# Substitutions at the interface between a nanobody and BlaI

A binder for this site on BlaI, a regulatory protein from Phycisphaerae, faces mixed chemistry. Helices and loops place hydrophobic side chains beside hydroxyl groups and charged residues, and covering the former risks stripping water from the latter.

Target sequence: MPRKQSQKENSRPSELELQVLSVLWDKGPASVRDVMNSLPDGKQRAYTSVLSVMQVMEKKRLLTHTRQGNTHIYKPTKPRRAVVDPLMKRLASNIFNGSKVSMVQSLLGSEKLTDAELAKLEQLIESKKK

Starting nanobody (VHH): QVQLVESGGGLVQAGGSLRLSCAASGFTFSDNAMGWYRQAPGKEREFVAAISSDGDVTYYADSVKGRFTISRDNAKNTVYLQMNSLKPEDTAVYYCAVAVPDEDRGGGYDNYWGQGTQVTVSS

Predicted structure:
Amino acid sequence: MPRKQSQKENSRPSELELQVLSVLWDKGPASVRDVMNSLPDGKQRAYTSVLSVMQVMEKKRLLTHTRQGNTHIYKPTKPRRAVVDPLMKRLASNIFNGSKVSMVQSLLGSEKLTDAELAKLEQLIESKKK
Amino acid sequence: QVQLVESGGGLVQAGGSLRLSCAASGFTFSDNAMGWYRQAPGKEREFVAAISSDGDVTYYADSVKGRFTISRDNAKNTVYLQMNSLKPEDTAVYYCAVAVPDEDRGGGYDNYWGQGTQVTVSS
């Protein structure tokens, strides 16, 4: 008979869900085990925990699965832009007063860019002028 | 309050079988995946098996695959571990586990563990 209540552990739910989506967008459809082993924050998590999160995401229609042999293979129901664009708009509105330039300035202030990345950004800026 | 009550452990000879049960309360059992873990003396707790909320997905550690079967009865709020062809290496305390999602955030969870039940496999 158990004598103690289970250990309680809290996490930020949107962060873990985004990590699961990031794995699936980057590596393609995958099993729970594959996702568990590929999470970007590198934290070890129990299989049951990752399975539980992915079941919640499927109930929320963020994921769907197919069966490949005896394994369920999950994929996102939405492309990366469909998830990221609303988040970026909310960030711009709530923190940067709707200023896209202020968001870019903040990002550039916190990031080191390679010469190749800078050249790509210059090309993107030129394309928007047209 | 989440409670997990393991039972069914004991002493068994190698090659024998045991069936562990875990009675669960304090959460919506049919909405949650369940797992079994074990810890032998001087070792870290290790994964044994997991089962999805509807029972459709099961997964096993390589060391027990083909010998152990996880199952659940959602009407009785109980998860089971049928252990066949037991080996002395299976000697451990076996724990039932659940990760309960935080409904407000969708991706968060609270981990819960039972007190465990001892399984001892003698030669």

Structures and outcomes are computed rather than measured, with each effect drawn from a comparison of predicted interfaces. Numbering is sequential along each chain and follows no antibody scheme. Each mutant is compared with the parent sequence, the best design up to that point. The starting nanobody has no reliable predicted placement on BlaI.

## CDR2 and CDR1 along a target helix

S52N versus the starting sequence gives the mutant the advantage in predicted binding. The new asparagine in CDR2 only grazes target L51, Q55 and H72, and such marginal contacts do not explain the gain. S52N is carried forward.

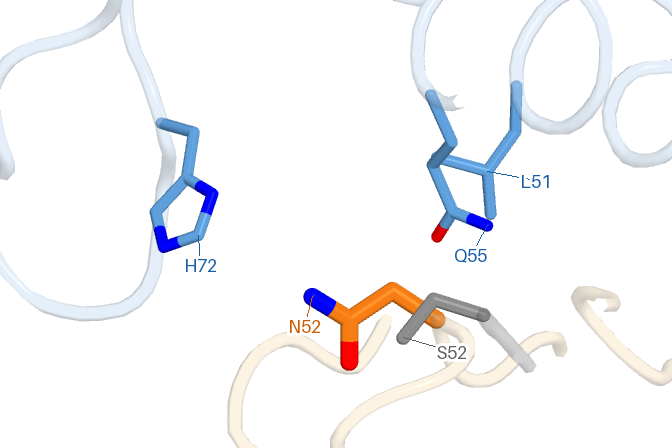
S52N is shown with target L51, Q55 and H72, with the old side chain gray, the new one orange and target residues blue. Only one of the repeated predictions is pictured each time, with dashes for its possible hydrogen bonds; the discussion ignores those that don't recur across predictions.

In the computational screen, D31Y is predicted to weaken binding greatly. Binder D31 in CDR1 forms a salt bridge with target K59, and the mutant cannot be placed reliably. Loss of the charge pair is a plausible cause, as is the bulk of the ring.

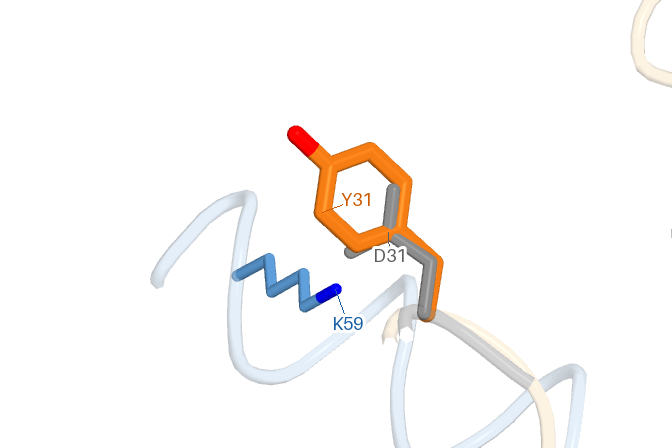
D31Y is laid onto the parent's pose beside target K59.

Bearing G35S, the nanobody is expected to bind much less strongly. Binder G35 in CDR1 lightly touches target T48, whereas serine leaves the complex uncertain. There may be too little room here for even a small side chain.

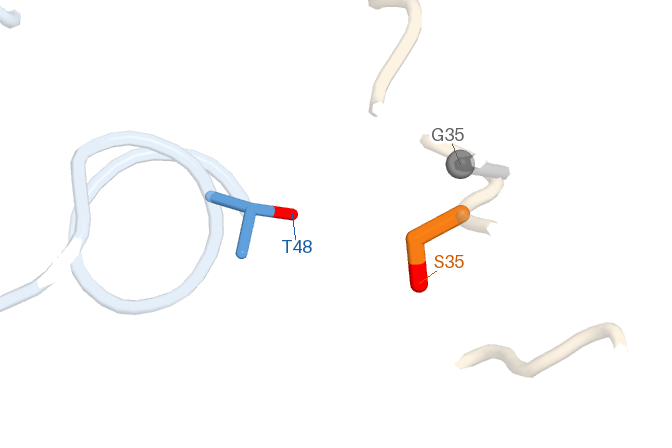
G35S is shown with target T48.

## CDR3 and the end of CDR1

Against the parent sequence, G107E gives stronger predicted binding. The CDR3 glycine only brushes target S14, while glutamate makes a backbone hydrogen bond to that residue and a salt bridge with target R45. The pose shifts, and binder D56 loses a backbone hydrogen bond to target R67. The new bonds appear to outweigh both this loss and the nearby like charge of target D41. G107E joins the parent sequence.

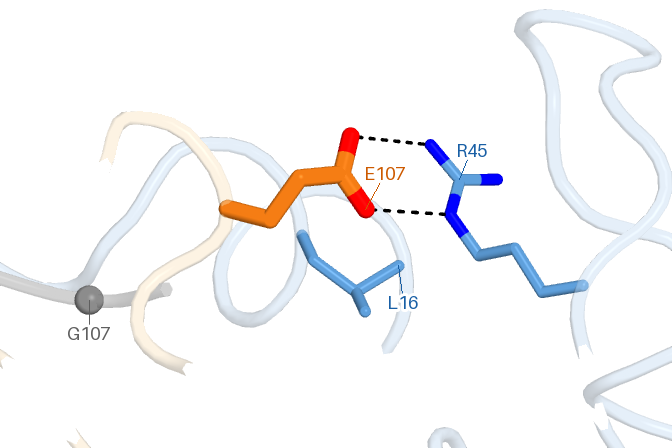
G107E is shown with target L16 and R45, with the old binder laid onto the new pose.

Between G35V+E103V and the parent sequence, predicted binding heavily favors the parent. Binder G35 and E103 make only glancing contact with target T48 and K8, respectively, and the double mutant has no dependable pose. Crowding at position 35 would fit the serine result, but neither substitution is isolated here.

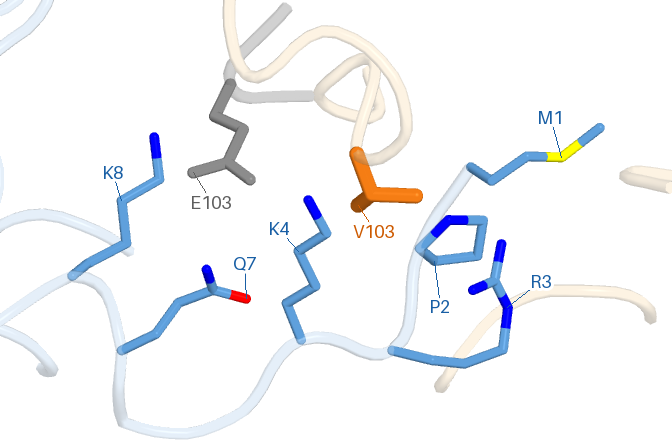
E103V is laid onto the parent's pose near the target's N-terminal residues, including Q7 and K8.

The screen predicts that Y109F sharply weakens binding. Binder Y109 in CDR3 rests against target L16, S49 and V53, and removing its hydroxyl leaves the binding mode unresolved. Phenylalanine retains the ring, so these packing contacts do not account for the loss.

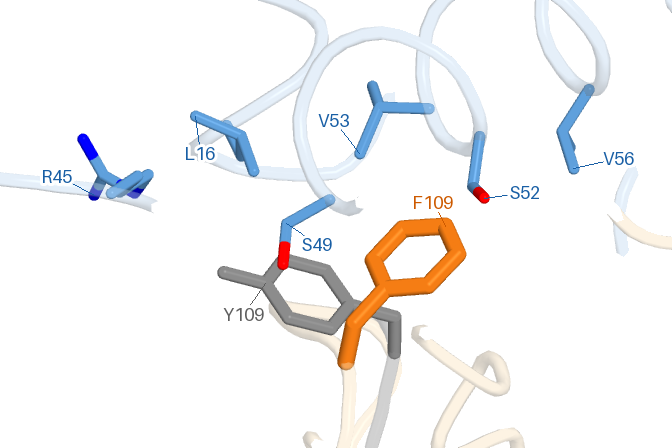
Y109F is shown among target residues including L16, S49 and V53.

## Aromatic side chains in CDR2 and CDR1

With Y59F, the nanobody is modelled as binding far less strongly. Binder Y59 in CDR2 lies against target R33 and Y47, but the mutant has no trustworthy placement. This suggests that a polar group is useful here, although no hydrogen bond is identified for the lost hydroxyl.

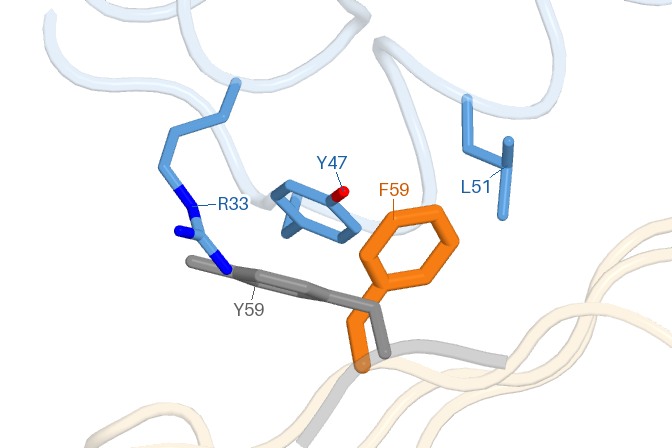
Y59F is shown with target R33, Y47 and L51.

Relative to the parent sequence, Y59I is weaker in predicted binding. Isoleucine keeps contact with target Y47 and exchanges target R33 for V32 as the pose shifts. Binder D31 gains a backbone hydrogen bond to target Q55, binder A33 meets target S52, and binder Y37 hydrogen-bonds to the backbone of target Y47.

These gains apparently fail to offset the losses. Binder A50 and P101 no longer pack against target Y47 and V56, respectively, and the salt bridge from binder D56 to target R67 breaks.

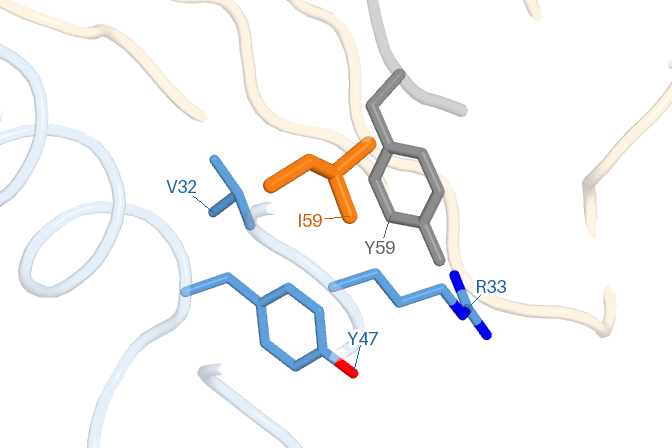
Y59I is shown with target V32, R33 and Y47.

F27W versus the parent sequence leaves the parent far ahead in predicted binding. Binder F27 in CDR1 has no persistent target contact, yet tryptophan makes the pose unreliable. The contacts offer no explanation, though the larger ring might disturb the loop's shape.

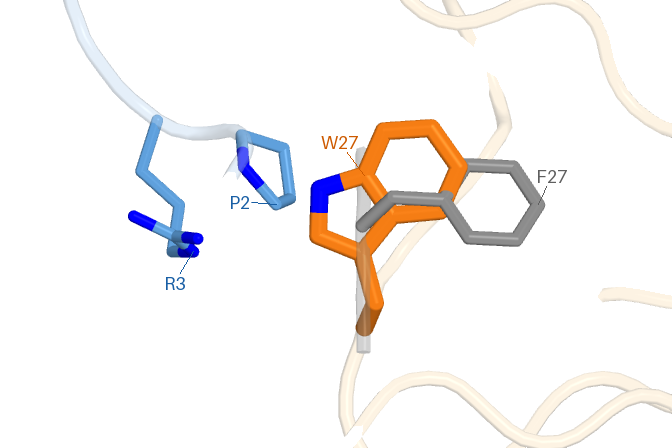
F27W is laid onto the parent's pose with target P2 and R3.

Computationally, Y59V is predicted to weaken binding severely. The tyrosine's packing against target R33 and Y47 gives way to an uncertain complex. Like phenylalanine and isoleucine, valine lacks a polar group, which may make it a poor neighbor for these residues.

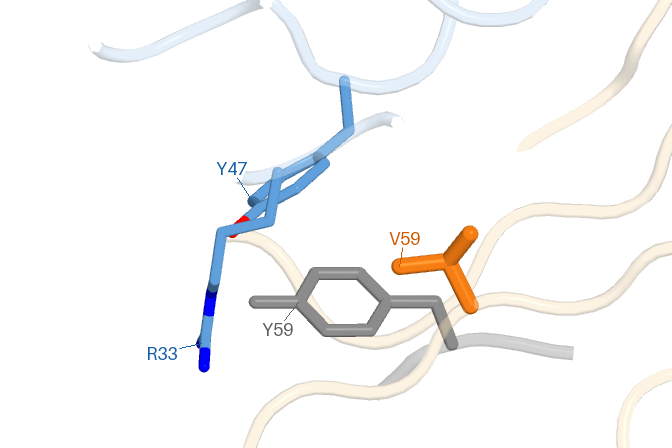
Y59V is shown with target R33 and Y47.

## Packing positions across the CDRs

Carrying A99S, the nanobody is expected to bind much more weakly. Binder A99 in CDR3 sits against target S49 and makes a backbone hydrogen bond to target S52, while the mutant cannot be positioned with confidence. Serine could make the same backbone bond, so the cost may lie in fitting a hydroxyl into a close contact.

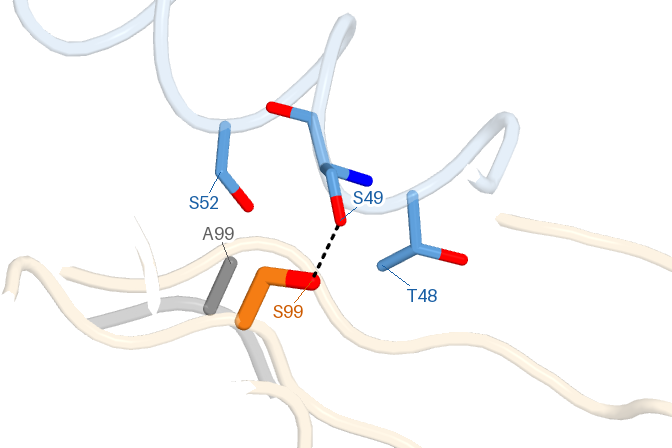
A99S is shown with target T48, S49 and S52.

Compared with the parent sequence, V57A+G106P is stronger in predicted binding. Alanine in CDR2 packs against target H72 as valine does, and proline in CDR3, like glycine, only skims target S14 and E15. Elsewhere, binder Y37 gains a hydrogen bond to the backbone of target Y47, and the backbones of binder T58 and target N70 form another. Binder Y59 trades packing against target R33 for L51.

A smaller side chain may let CDR2 settle closer, and proline may stiffen CDR3, but their contributions cannot be separated. Both are carried forward.

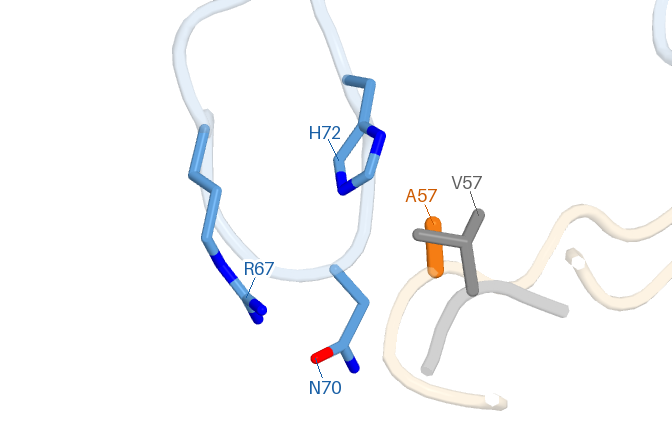
V57A is shown with target R67, N70 and H72.

Y109F, set against this updated parent sequence, ties in predicted binding. Phenylalanine preserves the tyrosine's contacts with target S49 and V53 and adds target L16. The contrast with its earlier result suggests that tolerance depends on the rest of the binder. The parent keeps Y109.

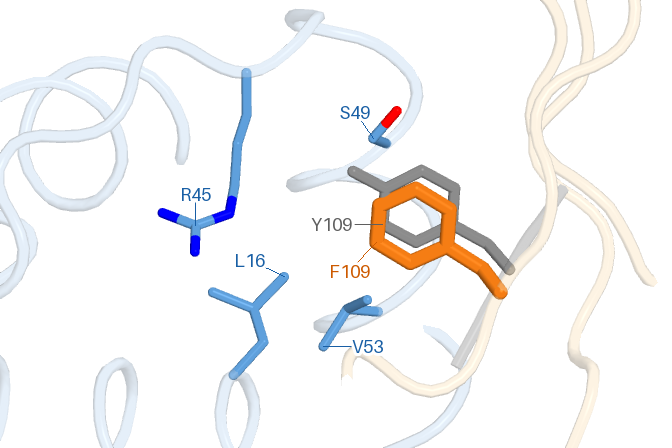
Y109F is shown with target L16, R45, S49 and V53.

In the screen, A33I+Y59A is predicted to weaken binding greatly. Binder A33 in CDR1 contacts target L51, and binder Y59 contacts target Y47, L51 and T71. The mutant has no credible pose, which could reflect crowding at position 33, loss of the tyrosine, or both.

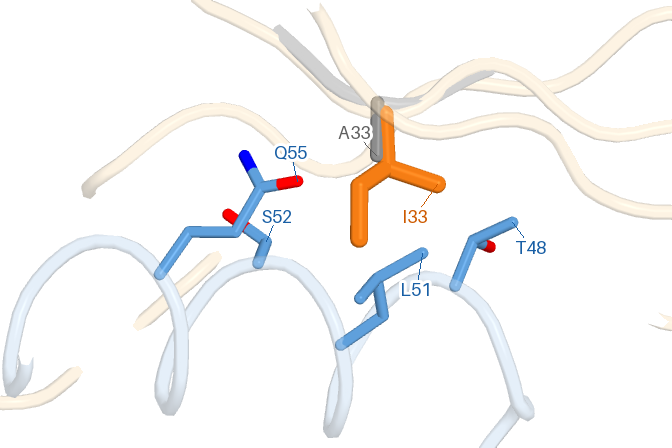
A33I is laid onto the parent's pose with target T48, L51, S52 and Q55.

## Charge in CDR3 and CDR2

Bearing E107M, the nanobody is predicted to bind far less strongly. Methionine packs against target S14 and E15 and removes the like charge near target D41, but forfeits the salt bridge with target R45. Binder P101 and Y109 also lose their packing against target V56 and S49, respectively. Together with G107E, this suggests that the charge pair helps hold CDR3 in place.

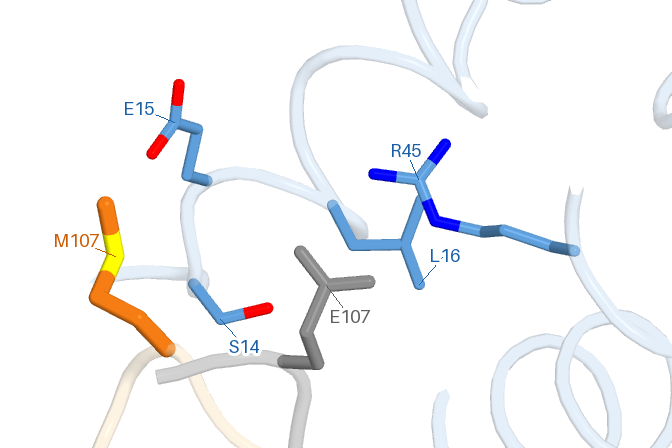
E107M is shown with target S14, E15, L16 and R45.

N52D and the parent sequence are about equivalent in predicted binding. Aspartate remains at the fringe of target Q55 and H72 but no longer reaches target L51. Binder Y60 gains a backbone hydrogen bond to target R33, and binder E107 a salt bridge with target K43, while binder S53 loses its backbone hydrogen bond to target Q55. These changes may cancel, and N52 stays.

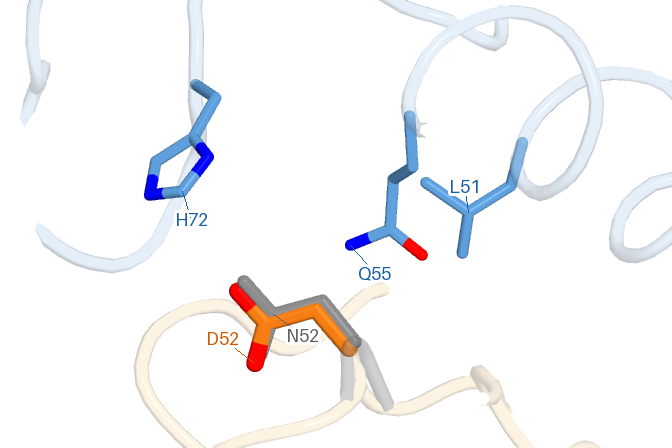
N52D is shown with target L51, Q55 and H72.

D104Y versus the parent sequence is effectively a tie in predicted binding. Neither side chain at this CDR3 position makes lasting contact with BlaI, which probably explains why so large a chemical change is tolerated. The parent retains D104.

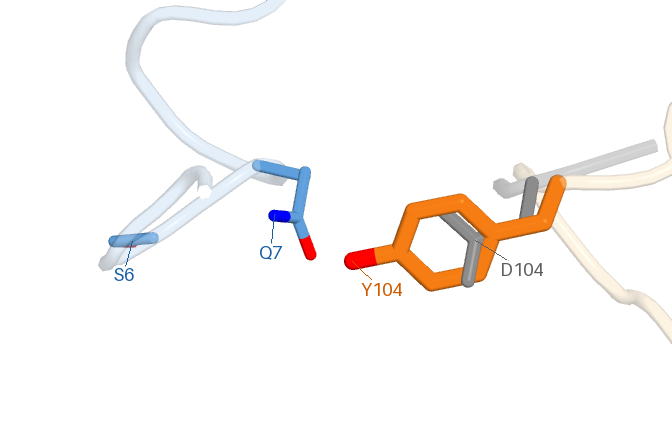
D104Y is shown with target S6 and Q7.

The screen predicts that Y59D strengthens binding. Aspartate gives up the tyrosine's packing against target L51 and T71, but stays against target Y47, hydrogen-bonds to it and forms a salt bridge with target R33. Binder Y60 adds a backbone hydrogen bond to the same arginine, and binder E107 gains contact with target L16. Given the losses with nonpolar replacements, albeit in an earlier parent sequence, polar complementarity appears to matter more here than bulk. Y59D is kept.

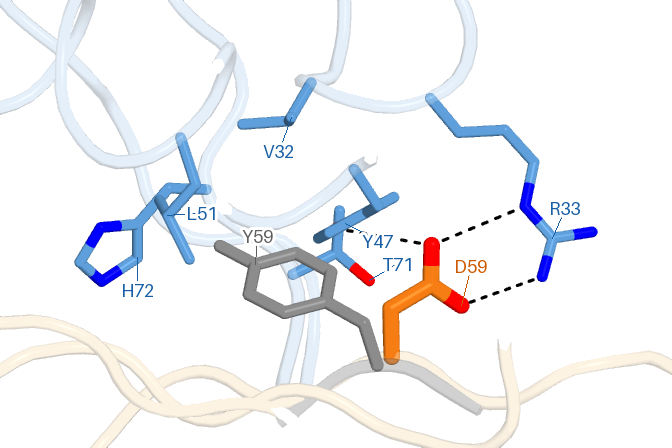
Y59D is shown among target residues including R33, Y47, L51 and T71.

## The complete interface

The best design overall is S52N+V57A+Y59D+G106P+G107E. Its interface is modelled with confidence, and it is predicted to bind far better than the starting nanobody.

Final sequence: QVQLVESGGGLVQAGGSLRLSCAASGFTFSDNAMGWYRQAPGKEREFVAAINSDGDATDYADSVKGRFTISRDNAKNTVYLQMNSLKPEDTAVYYCAVAVPDEDRPEGYDNYWGQGTQVTVSS

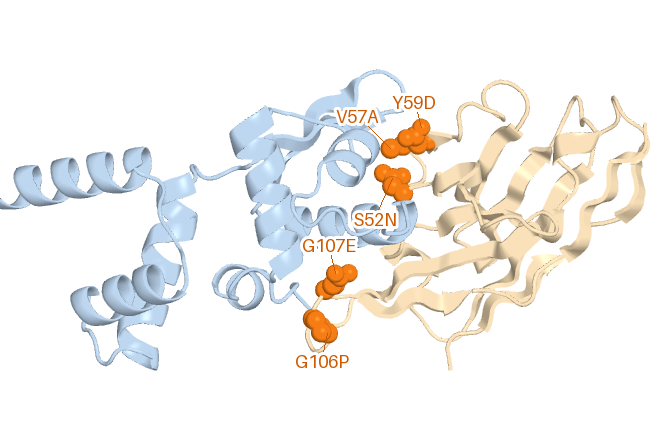
The final complex is shown with the target pale blue, the binder pale orange and side chains that differ from the start as orange spheres.

The predictions favor acidic side chains facing the target's basic patches. Binder D59 and D62 pair with target R33, and binder E107 with target K43 and R45. Added negative charge without a partner, as at binder position 52, brings no clear benefit.

Along the target surface from A46 to V56, the modelled interface rests on the binder's framework aromatics Y37 and F47, its compact A33, A50, A99 and P101, and an aromatic ring at 109, where tyrosine is the safer choice. Hydrogen bonds from binder Y37 and N111, and from the backbone at positions 53, 58, 60 and 99, support this packing.

The predictions disfavor nonpolar replacements at binder positions 59 and 107, serine in place of G35 or A99, and the bulkier CDR1 substitutions F27W and D31Y. Overall, they favor a binder that keeps small residues against the helix and presents carboxylates to the arginines and lysines around it.